Engineer: The target is a phosphopantetheine-binding protein from Betaproteobacteria, possibly just one domain of it.

Target sequence: MADTLEQLAQRIGMPVGELGSIRDGIVAMMVQVKPSLAQKTVELDTSFQDLGIDSMTLISIVFEVEEFFRIDIVGRHLDAVRTLGETVITVATLVVEKRGAQVNA

Starting minibinder: MEEIIEELYEIFDELKDNFDGNDREEALKYFEILARIMKKTDDKEFQKLTLEYLFSFYKDFPDIFDDENFDEILNKVIDKDPELKERYEELINK

This is the structural model for those sequences.
Amino acid sequence: MADTLEQLAQRIGMPVGELGSIRDGIVAMMVQVKPSLAQKTVELDTSFQDLGIDSMTLISIVFEVEEFFRIDIVGRHLDAVRTLGETVITVATLVVEKRGAQVNA
Amino acid sequence: MEEIIEELYEIFDELKDNFDGNDREEALKYFEILARIMKKTDDKEFQKLTLEYLFSFYKDFPDIFDDENFDEILNKVIDKDPELKERYEELINK
């Protein structure tokens, strides 16, 4: 059963509005790489494979997401980005970790 | 990661077999993706294999690289692999 955006936000420790902005940013990068996705409804539990996203398109999306959010996915977390929801969790977790590292520095 | 990279190699190989010049933007996207992976990985075997794939495409379609920073990426890998340096030099001298 897919979690709601509010449930994910609570788990990560992030305001739901901010998590929504992260989701929207990821979807924007997806549409930037594969424009045909603009005509599809992409839910949190939607598999990228079911959207017809091949490996080239997936890694392109991941690189765009990395640049947009200033995080590293390809080196550490690539196997954790198979659905939109997993990608949102991964990105949000890395954003929170980045904030924690800046506070401790 | 290795499975995705292997799929990318298969797709790039298929693109090369069917390339008619109309897919230049697509070829540059695959080239950029493979070059960026090569830059992010510390695995010398994948770096070497990736470069051999890029060299193979470059040999057949040298004009597609005029918009890319290919030589910069090659120099970083060439420092690490003398055999690949020899192959690069053979390629550019033909």

Analyst: All structures and binding outcomes here come from computation, not measurement.

Engineer: What do I4L and I78T do? The binder's Ile4, in helix 1, rests against the target's Leu78, while its Ile78, in helix 5, has no lasting target contact.

Analyst: Predicted affinity falls, so the starting design remains the running best. The mutant has no reliable placement on the target, which leaves the cause unclear.

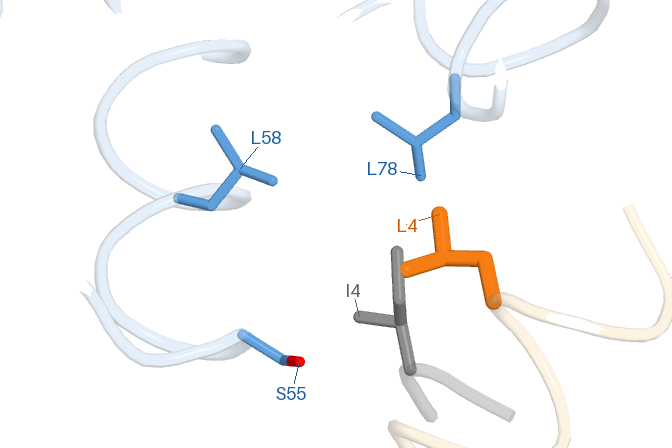
I4L near the target's Ser55, Leu58 and Leu78, with the old side chain gray, the new one orange and target residues blue. Each close-up shows one of several predicted models, with close polar atoms joined by dashes; some don't hold up in repeat predictions, and the text doesn't count them.

Engineer: How about L8M, Y30G and R36F? Leu8 in helix 1 and Tyr30 in helix 2 both touch the target's Met56, and Arg36 in helix 2 lies against its Phe63.

Analyst: Predicted affinity falls here too, with no dependable pose. Glycine strips away a ring and tends to destabilize helices, while phenylalanine removes a positive charge beside target glutamates. Either could contribute.

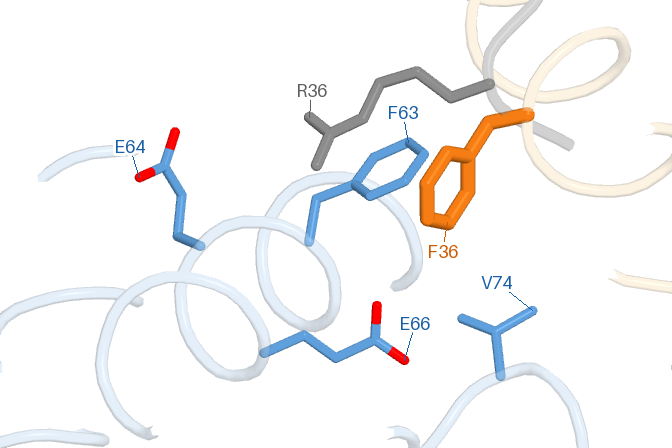
R36F near the target's Phe63, Glu64, Glu66 and Val74.

Engineer: And M1S with E90K? Met1, at the binder's tip, touches the target's Val74. Glu90 in helix 6 makes no regular contact.

Analyst: Predicted affinity rises, making this the running best. Neither new residue holds onto the target. The binder's Ile4 gains contact with the target's Arg76, its Glu7 nears the like-charged Asp79, and its Ile33 leaves Ile59. These changes don't clearly explain the gain.

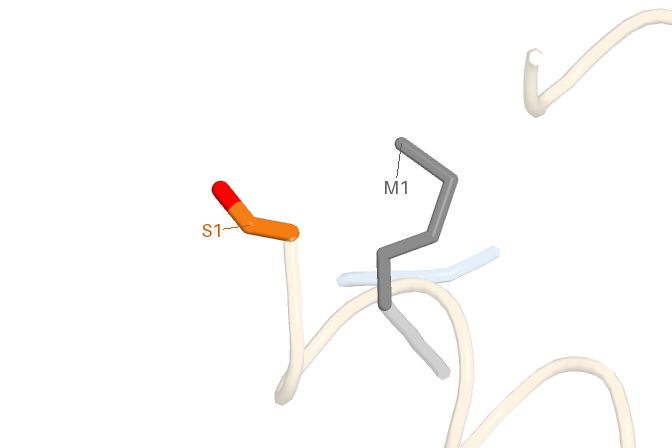
M1S, with the old binder laid onto the new pose and no target residue close enough to draw.

Engineer: From there, what about L8A and K29F? Leu8 now only grazes the target's Val74 and Gly75, and Lys29 in helix 2 leans on its Met56.

Analyst: Predicted affinity falls sharply, and both are discarded. No trustworthy pose emerges. Trimming Leu8 might loosen the binder's own packing, but the two effects can't be separated.

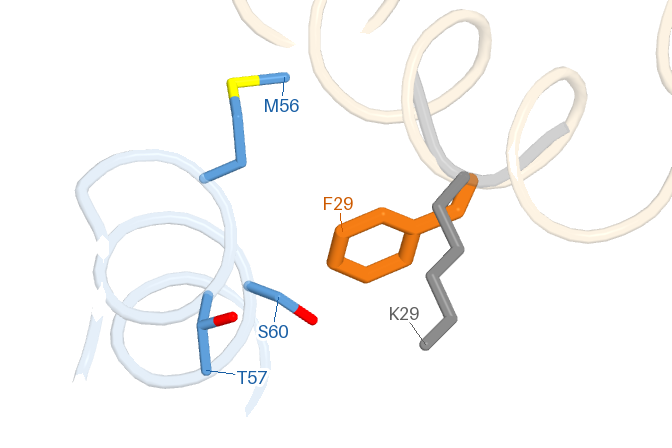
K29F near the target's Met56, Thr57 and Ser60.

Engineer: Suppose helix 1 takes E3K, I5V and L8A. Glu3 skims the target's Gly75, Ile5 has no lasting contact, and Leu8 grazes Val74 and Gly75.

Analyst: Predicted affinity falls, leaving the running best in place. Lys3 reaches the target's Asp79, but Val5 and Ala8 make no steady contact. The pose shifts, and the binder's Glu7 loses its hydrogen bond to the target's Gly75 backbone. The smaller side chains may change how helix 1 sits.

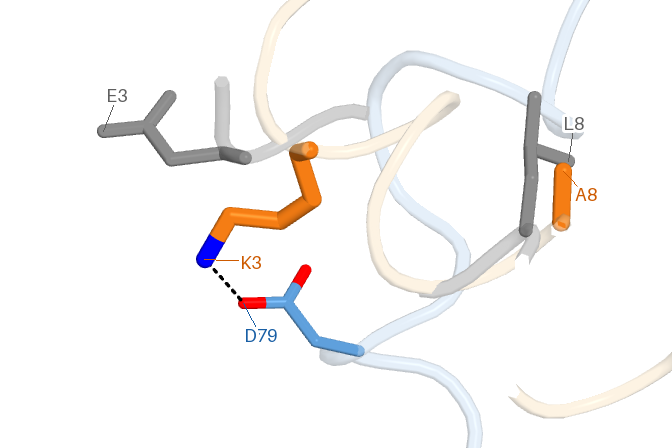
E3K and L8A with the target's Asp79, the old binder laid onto the new pose.

Engineer: What if I4L is paired with K29F? Ile4 sits against the target's Gly75 and Arg76, and Lys29 against its Met56.

Analyst: There is a steep fall in predicted affinity, so the pair is dropped. The complex is too uncertain for its contacts to suggest why.

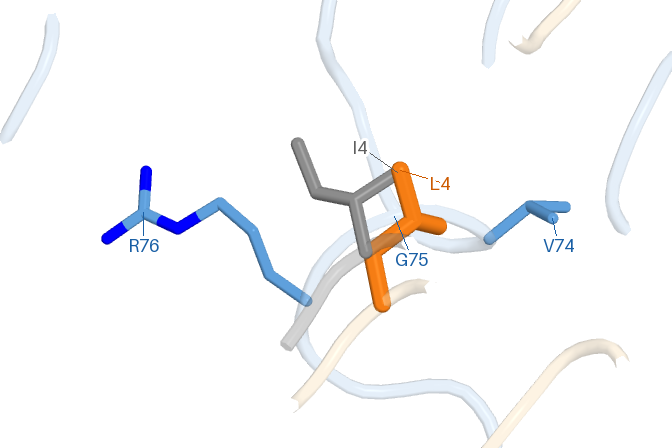
I4L near the target's Val74, Gly75 and Arg76.

Engineer: And F12A with K29F? Phe12 in helix 1 has no regular target contact, while Lys29 touches the target's Met56.

Analyst: Again predicted affinity falls a long way, with no credible pose, and neither is kept. Losing a large ring could weaken the binder's core, though that is only an inference.

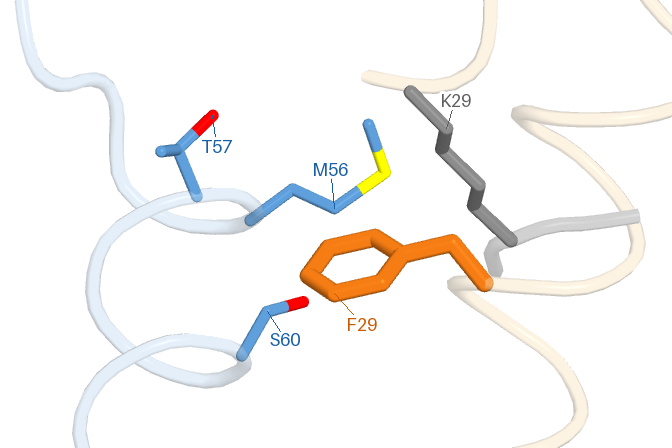
K29F near the target's Met56, Thr57 and Ser60, the mutant laid onto the earlier pose.

Engineer: How do E2Y and I4L fare? Glu2 in helix 1 holds no target contact, and Ile4 meets the target's Gly75 and Arg76.

Analyst: They bring a large fall in predicted affinity, and the running best stands. The binder finds no convincing position, so contacts offer no explanation.

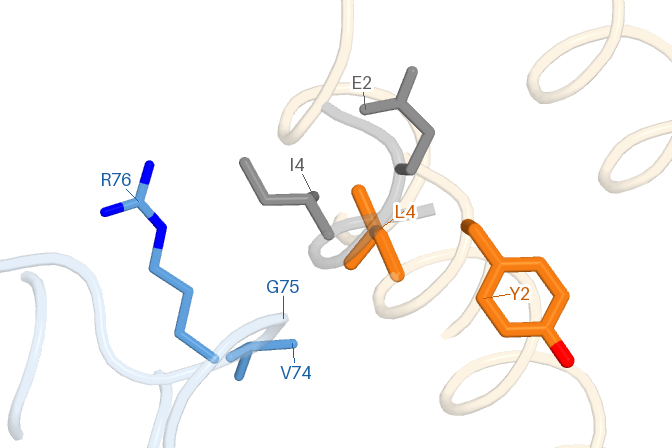
I4L and E2Y near the target's Val74, Gly75 and Arg76.

Engineer: What about I4L, K29F and I37M together? Ile4 touches the target's Gly75 and Arg76, Lys29 its Met56, and Ile37 in helix 2 its Phe63.

Analyst: Predicted affinity rises, and all three enter the running best. Leu4 lies against the target's Val74 and Gly75, Phe29 covers Met56, Thr57 and Ser60, and Met37 stays on Phe63. The binder's Glu14 also gains contact with Met56.

I4L and K29F fared badly as a pair, so I37M makes the difference in this combination. Flexible, unbranched methionine may fit against Phe63 in a way that lets the other two settle. Whether it helps alone is unknown.

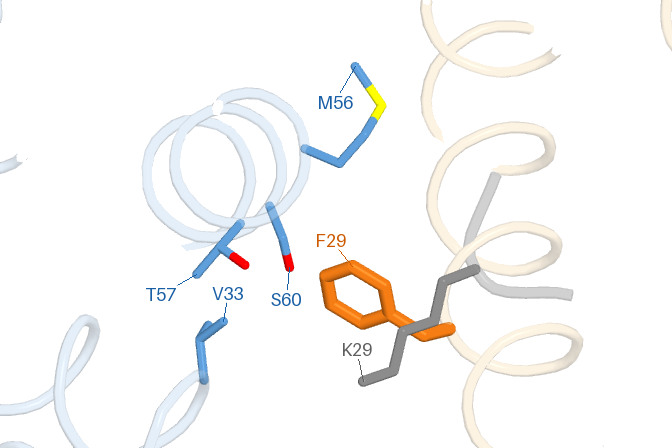
K29F near the target's Val33, Met56, Thr57 and Ser60.

Engineer: Building on that, what do E3I, L8D and I33V do? Glu3 brushes the target's Gly75, Leu8 brushes its Val74, and Ile33 in helix 2 presses on its Met56 and Ser60.

Analyst: Predicted affinity falls steeply, so none is retained. Ile3 has no steady contact, Asp8 just reaches Gly75, and Val33 touches Ile59 instead. The binder's Glu7 trades its backbone hydrogen bond from the target's Gly75 to Leu78. A charge at hydrophobic position 8 and less bulk over Met56 are both plausible costs.

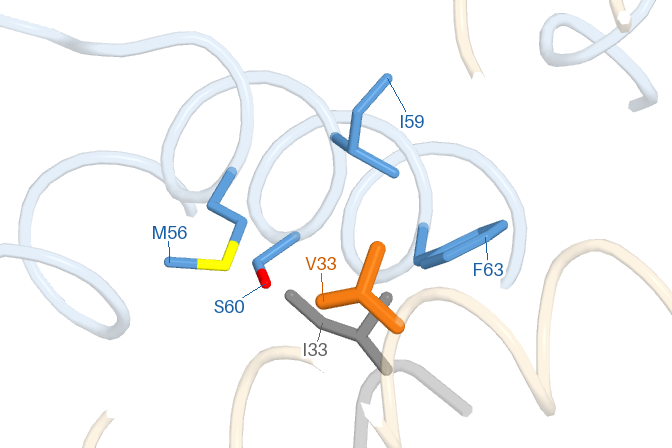
I33V near the target's Met56, Ile59, Ser60 and Phe63.

Engineer: And L8A with I33T? Leu8 is in marginal contact with the target's Val74, and Ile33 rests on its Met56 and Ser60.

Analyst: This mutant is also discarded, as predicted affinity falls far. Ala8 loses touch with the target, while Thr33 meets Met56 and Ile59. The pose moves, and the binder's Glu7 loses its bond to Gly75. Small, polar threonine may suit this greasy patch poorly, but L8A could equally be responsible.

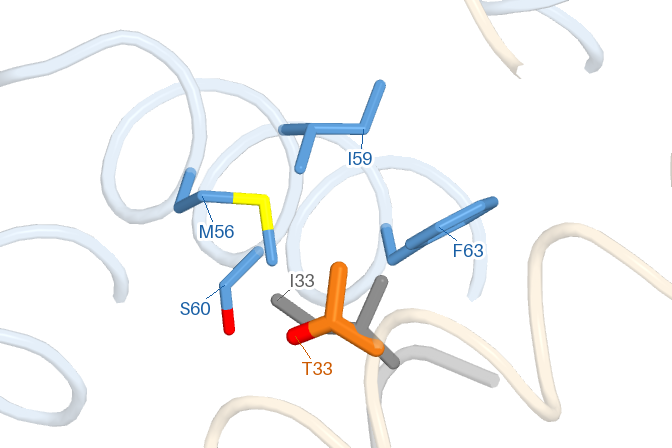
I33T near the target's Met56, Ile59, Ser60 and Phe63.

Engineer: What happens with E7N, E14H and R36H? In helix 1, Glu7 hydrogen-bonds to the target's Gly75 backbone and touches Leu78, while Glu14 hydrogen-bonds to its Ser55 and touches Met56. Arg36 lies on its Phe63 and forms salt bridges with Glu64 and Glu67.

Analyst: Predicted affinity falls, and the running best is unchanged. Asn7 bonds to the Val74 backbone instead, and His14 keeps the Ser55 bond but leaves Met56. His36 still touches Phe63 but loses the salt bridges. Histidine is shorter than arginine and mostly neutral, which may account for part of the loss.

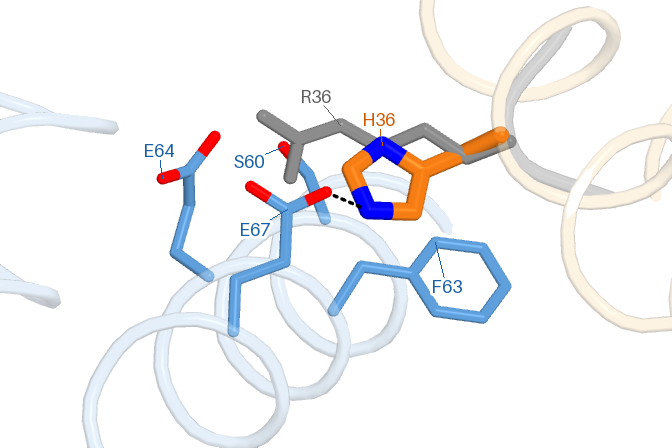
R36H near the target's Ser60, Phe63, Glu64 and Glu67.

Engineer: Consider E7H, E32Q and K40I. Glu7 bonds to the target's Gly75 and touches Leu78. In helix 2, Glu32 sits near the target's like-charged Glu64, and Lys40 lies on its Phe63 while pairing with Glu66 and Asp72.

Analyst: The fall in predicted affinity is large, no reliable pose remains, and all are dropped. Glutamine should ease repulsion, but isoleucine cannot form salt bridges, and histidine may not reproduce the backbone bond.

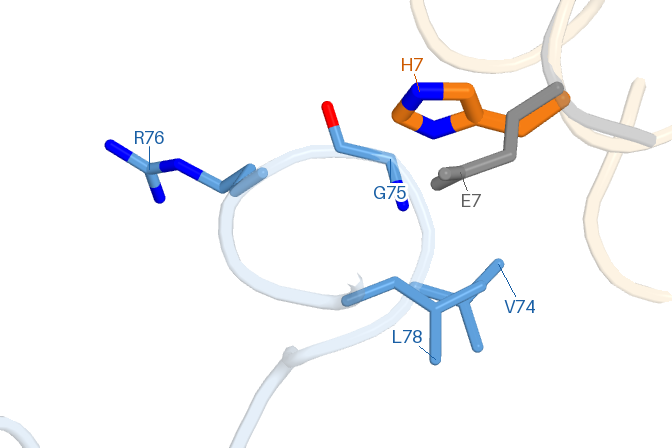
E7H near the target's Val74, Gly75, Arg76 and Leu78, the mutant laid onto the earlier pose.

Engineer: What about E7S, L8M and Y30K? Glu7 contacts the target's Gly75 and Leu78, Leu8 skims its Val74, and Tyr30 rests on its Met56.

Analyst: Predicted affinity falls heavily, so the running best holds. The binder's placement is uncertain. Serine may be too short to reach the target's loop, and lysine puts a charge where a ring covered Met56.

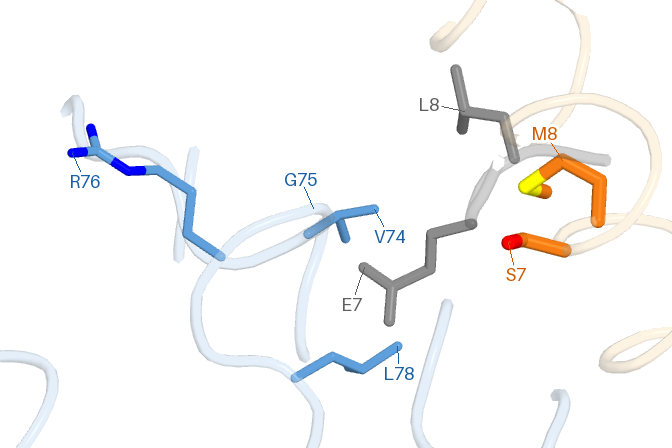
E7S and L8M near the target's Val74, Gly75, Arg76 and Leu78, the mutant laid onto the earlier pose.

Engineer: And I11L with T50S? Ile11 in helix 1 touches the target's Ile59, and Thr50 in helix 3 has no lasting contact.

Analyst: With these, predicted affinity rises, giving a new running best. Leu11 keeps the Ile59 contact, Ser50 stays off the target, and the binder's Glu32 is no longer close to the target's Glu64. Reduced repulsion or leucine's greater preference for helices may help, but neither substitution can be credited alone.

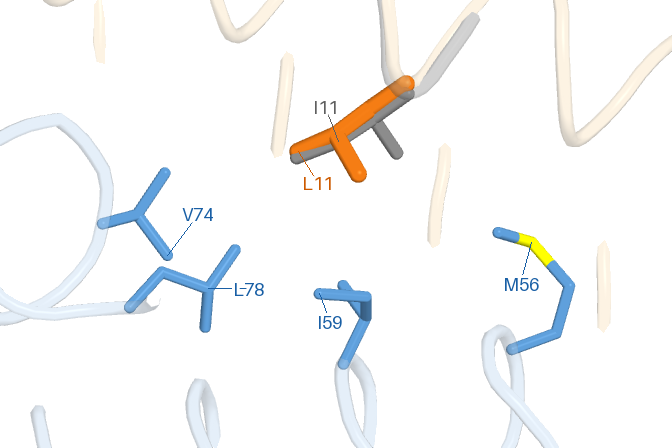
I11L near the target's Met56, Ile59, Val74 and Leu78.

Engineer: On that design, what do I5V, L8A and E25D do? Leu8 grazes the target's Val74. Neither Ile5 nor Glu25, in helix 2, has a regular target contact.

Analyst: Predicted affinity falls markedly, and none is carried forward. The new residues make no steady contact. The binder's Leu11 gains the target's Met56 and its Met37 gains Val74, but its Glu7 lets go of Gly75, which may matter more.

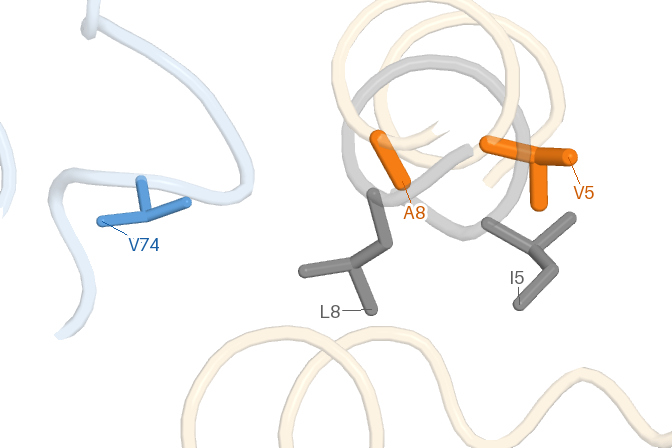
L8A and I5V near the target's Val74.

Engineer: What about just I5V and L8A, with Ile5 off the target and Leu8 grazing its Val74?

Analyst: Predicted affinity still falls sharply, so E25D isn't needed for the loss, and the running best stays. Neither new residue engages the target. The binder's Leu11 again gains Met56, and its Glu7 again loses Gly75. Ile5, Leu8 or both probably support helix 1 from within the binder.

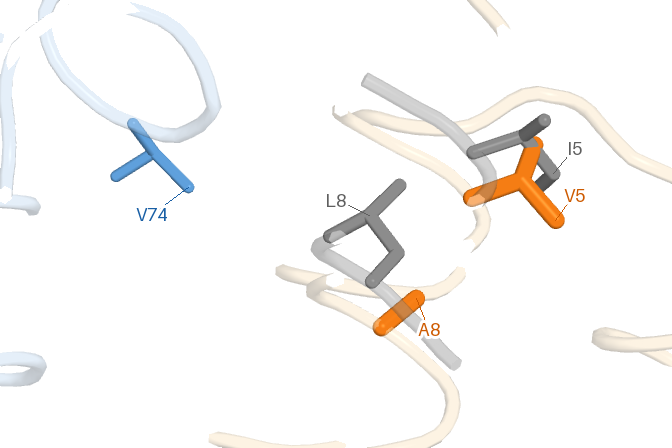
L8A and I5V with the target's Val74.

Engineer: Which design is best overall?

Analyst: The one carrying M1S, I4L, I11L, K29F, I37M, T50S and E90K. Its predicted affinity is far above the start's, and its interface is modelled with confidence.

Final sequence: SEELIEELYELFDELKDNFDGNDREEALFYFEILARMMKKTDDKEFQKLSLEYLFSFYKDFPDIFDDENFDEILNKVIDKDPELKERYEKLINK

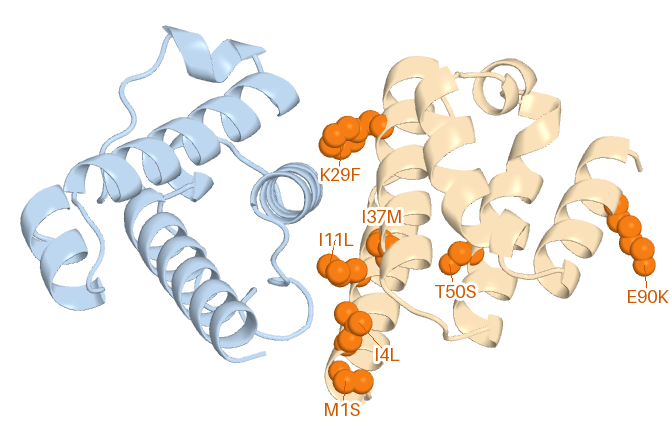
The whole final complex, with the target pale blue, the binder pale orange and side chains that differ from the start as orange spheres.

Engineer: So what does this target want from a binder?

Analyst: The predictions favor a hydrophobic center presented by helices 1 and 2. The binder's Leu15, Phe29, Tyr30 and Ile33 surround the target's Met56, with Leu11 on Ile59, Met37 on Phe63, and Leu4 on the loop at Val74 and Gly75. Leu4 and Phe29 are favored only in company with Met37.

Around that center, they favor long polar side chains. The binder's Glu7 bonds to the target's Gly75 backbone, and its Glu14 to Ser55. Arg36 and Lys40 lie along the target's Phe63 while pairing their positive charges with its acids, Arg36 with Glu64 and Glu67, and Lys40 with Glu66 and Asp72.

They disfavor mutants that remove those positive charges, replace Glu7 or Tyr30, or shrink Ile33, though substitutions always came in groups, so individual blame is uncertain. They also favor keeping Leu8: it scarcely reaches the target, yet predicted affinity falls in every mutant that replaces it.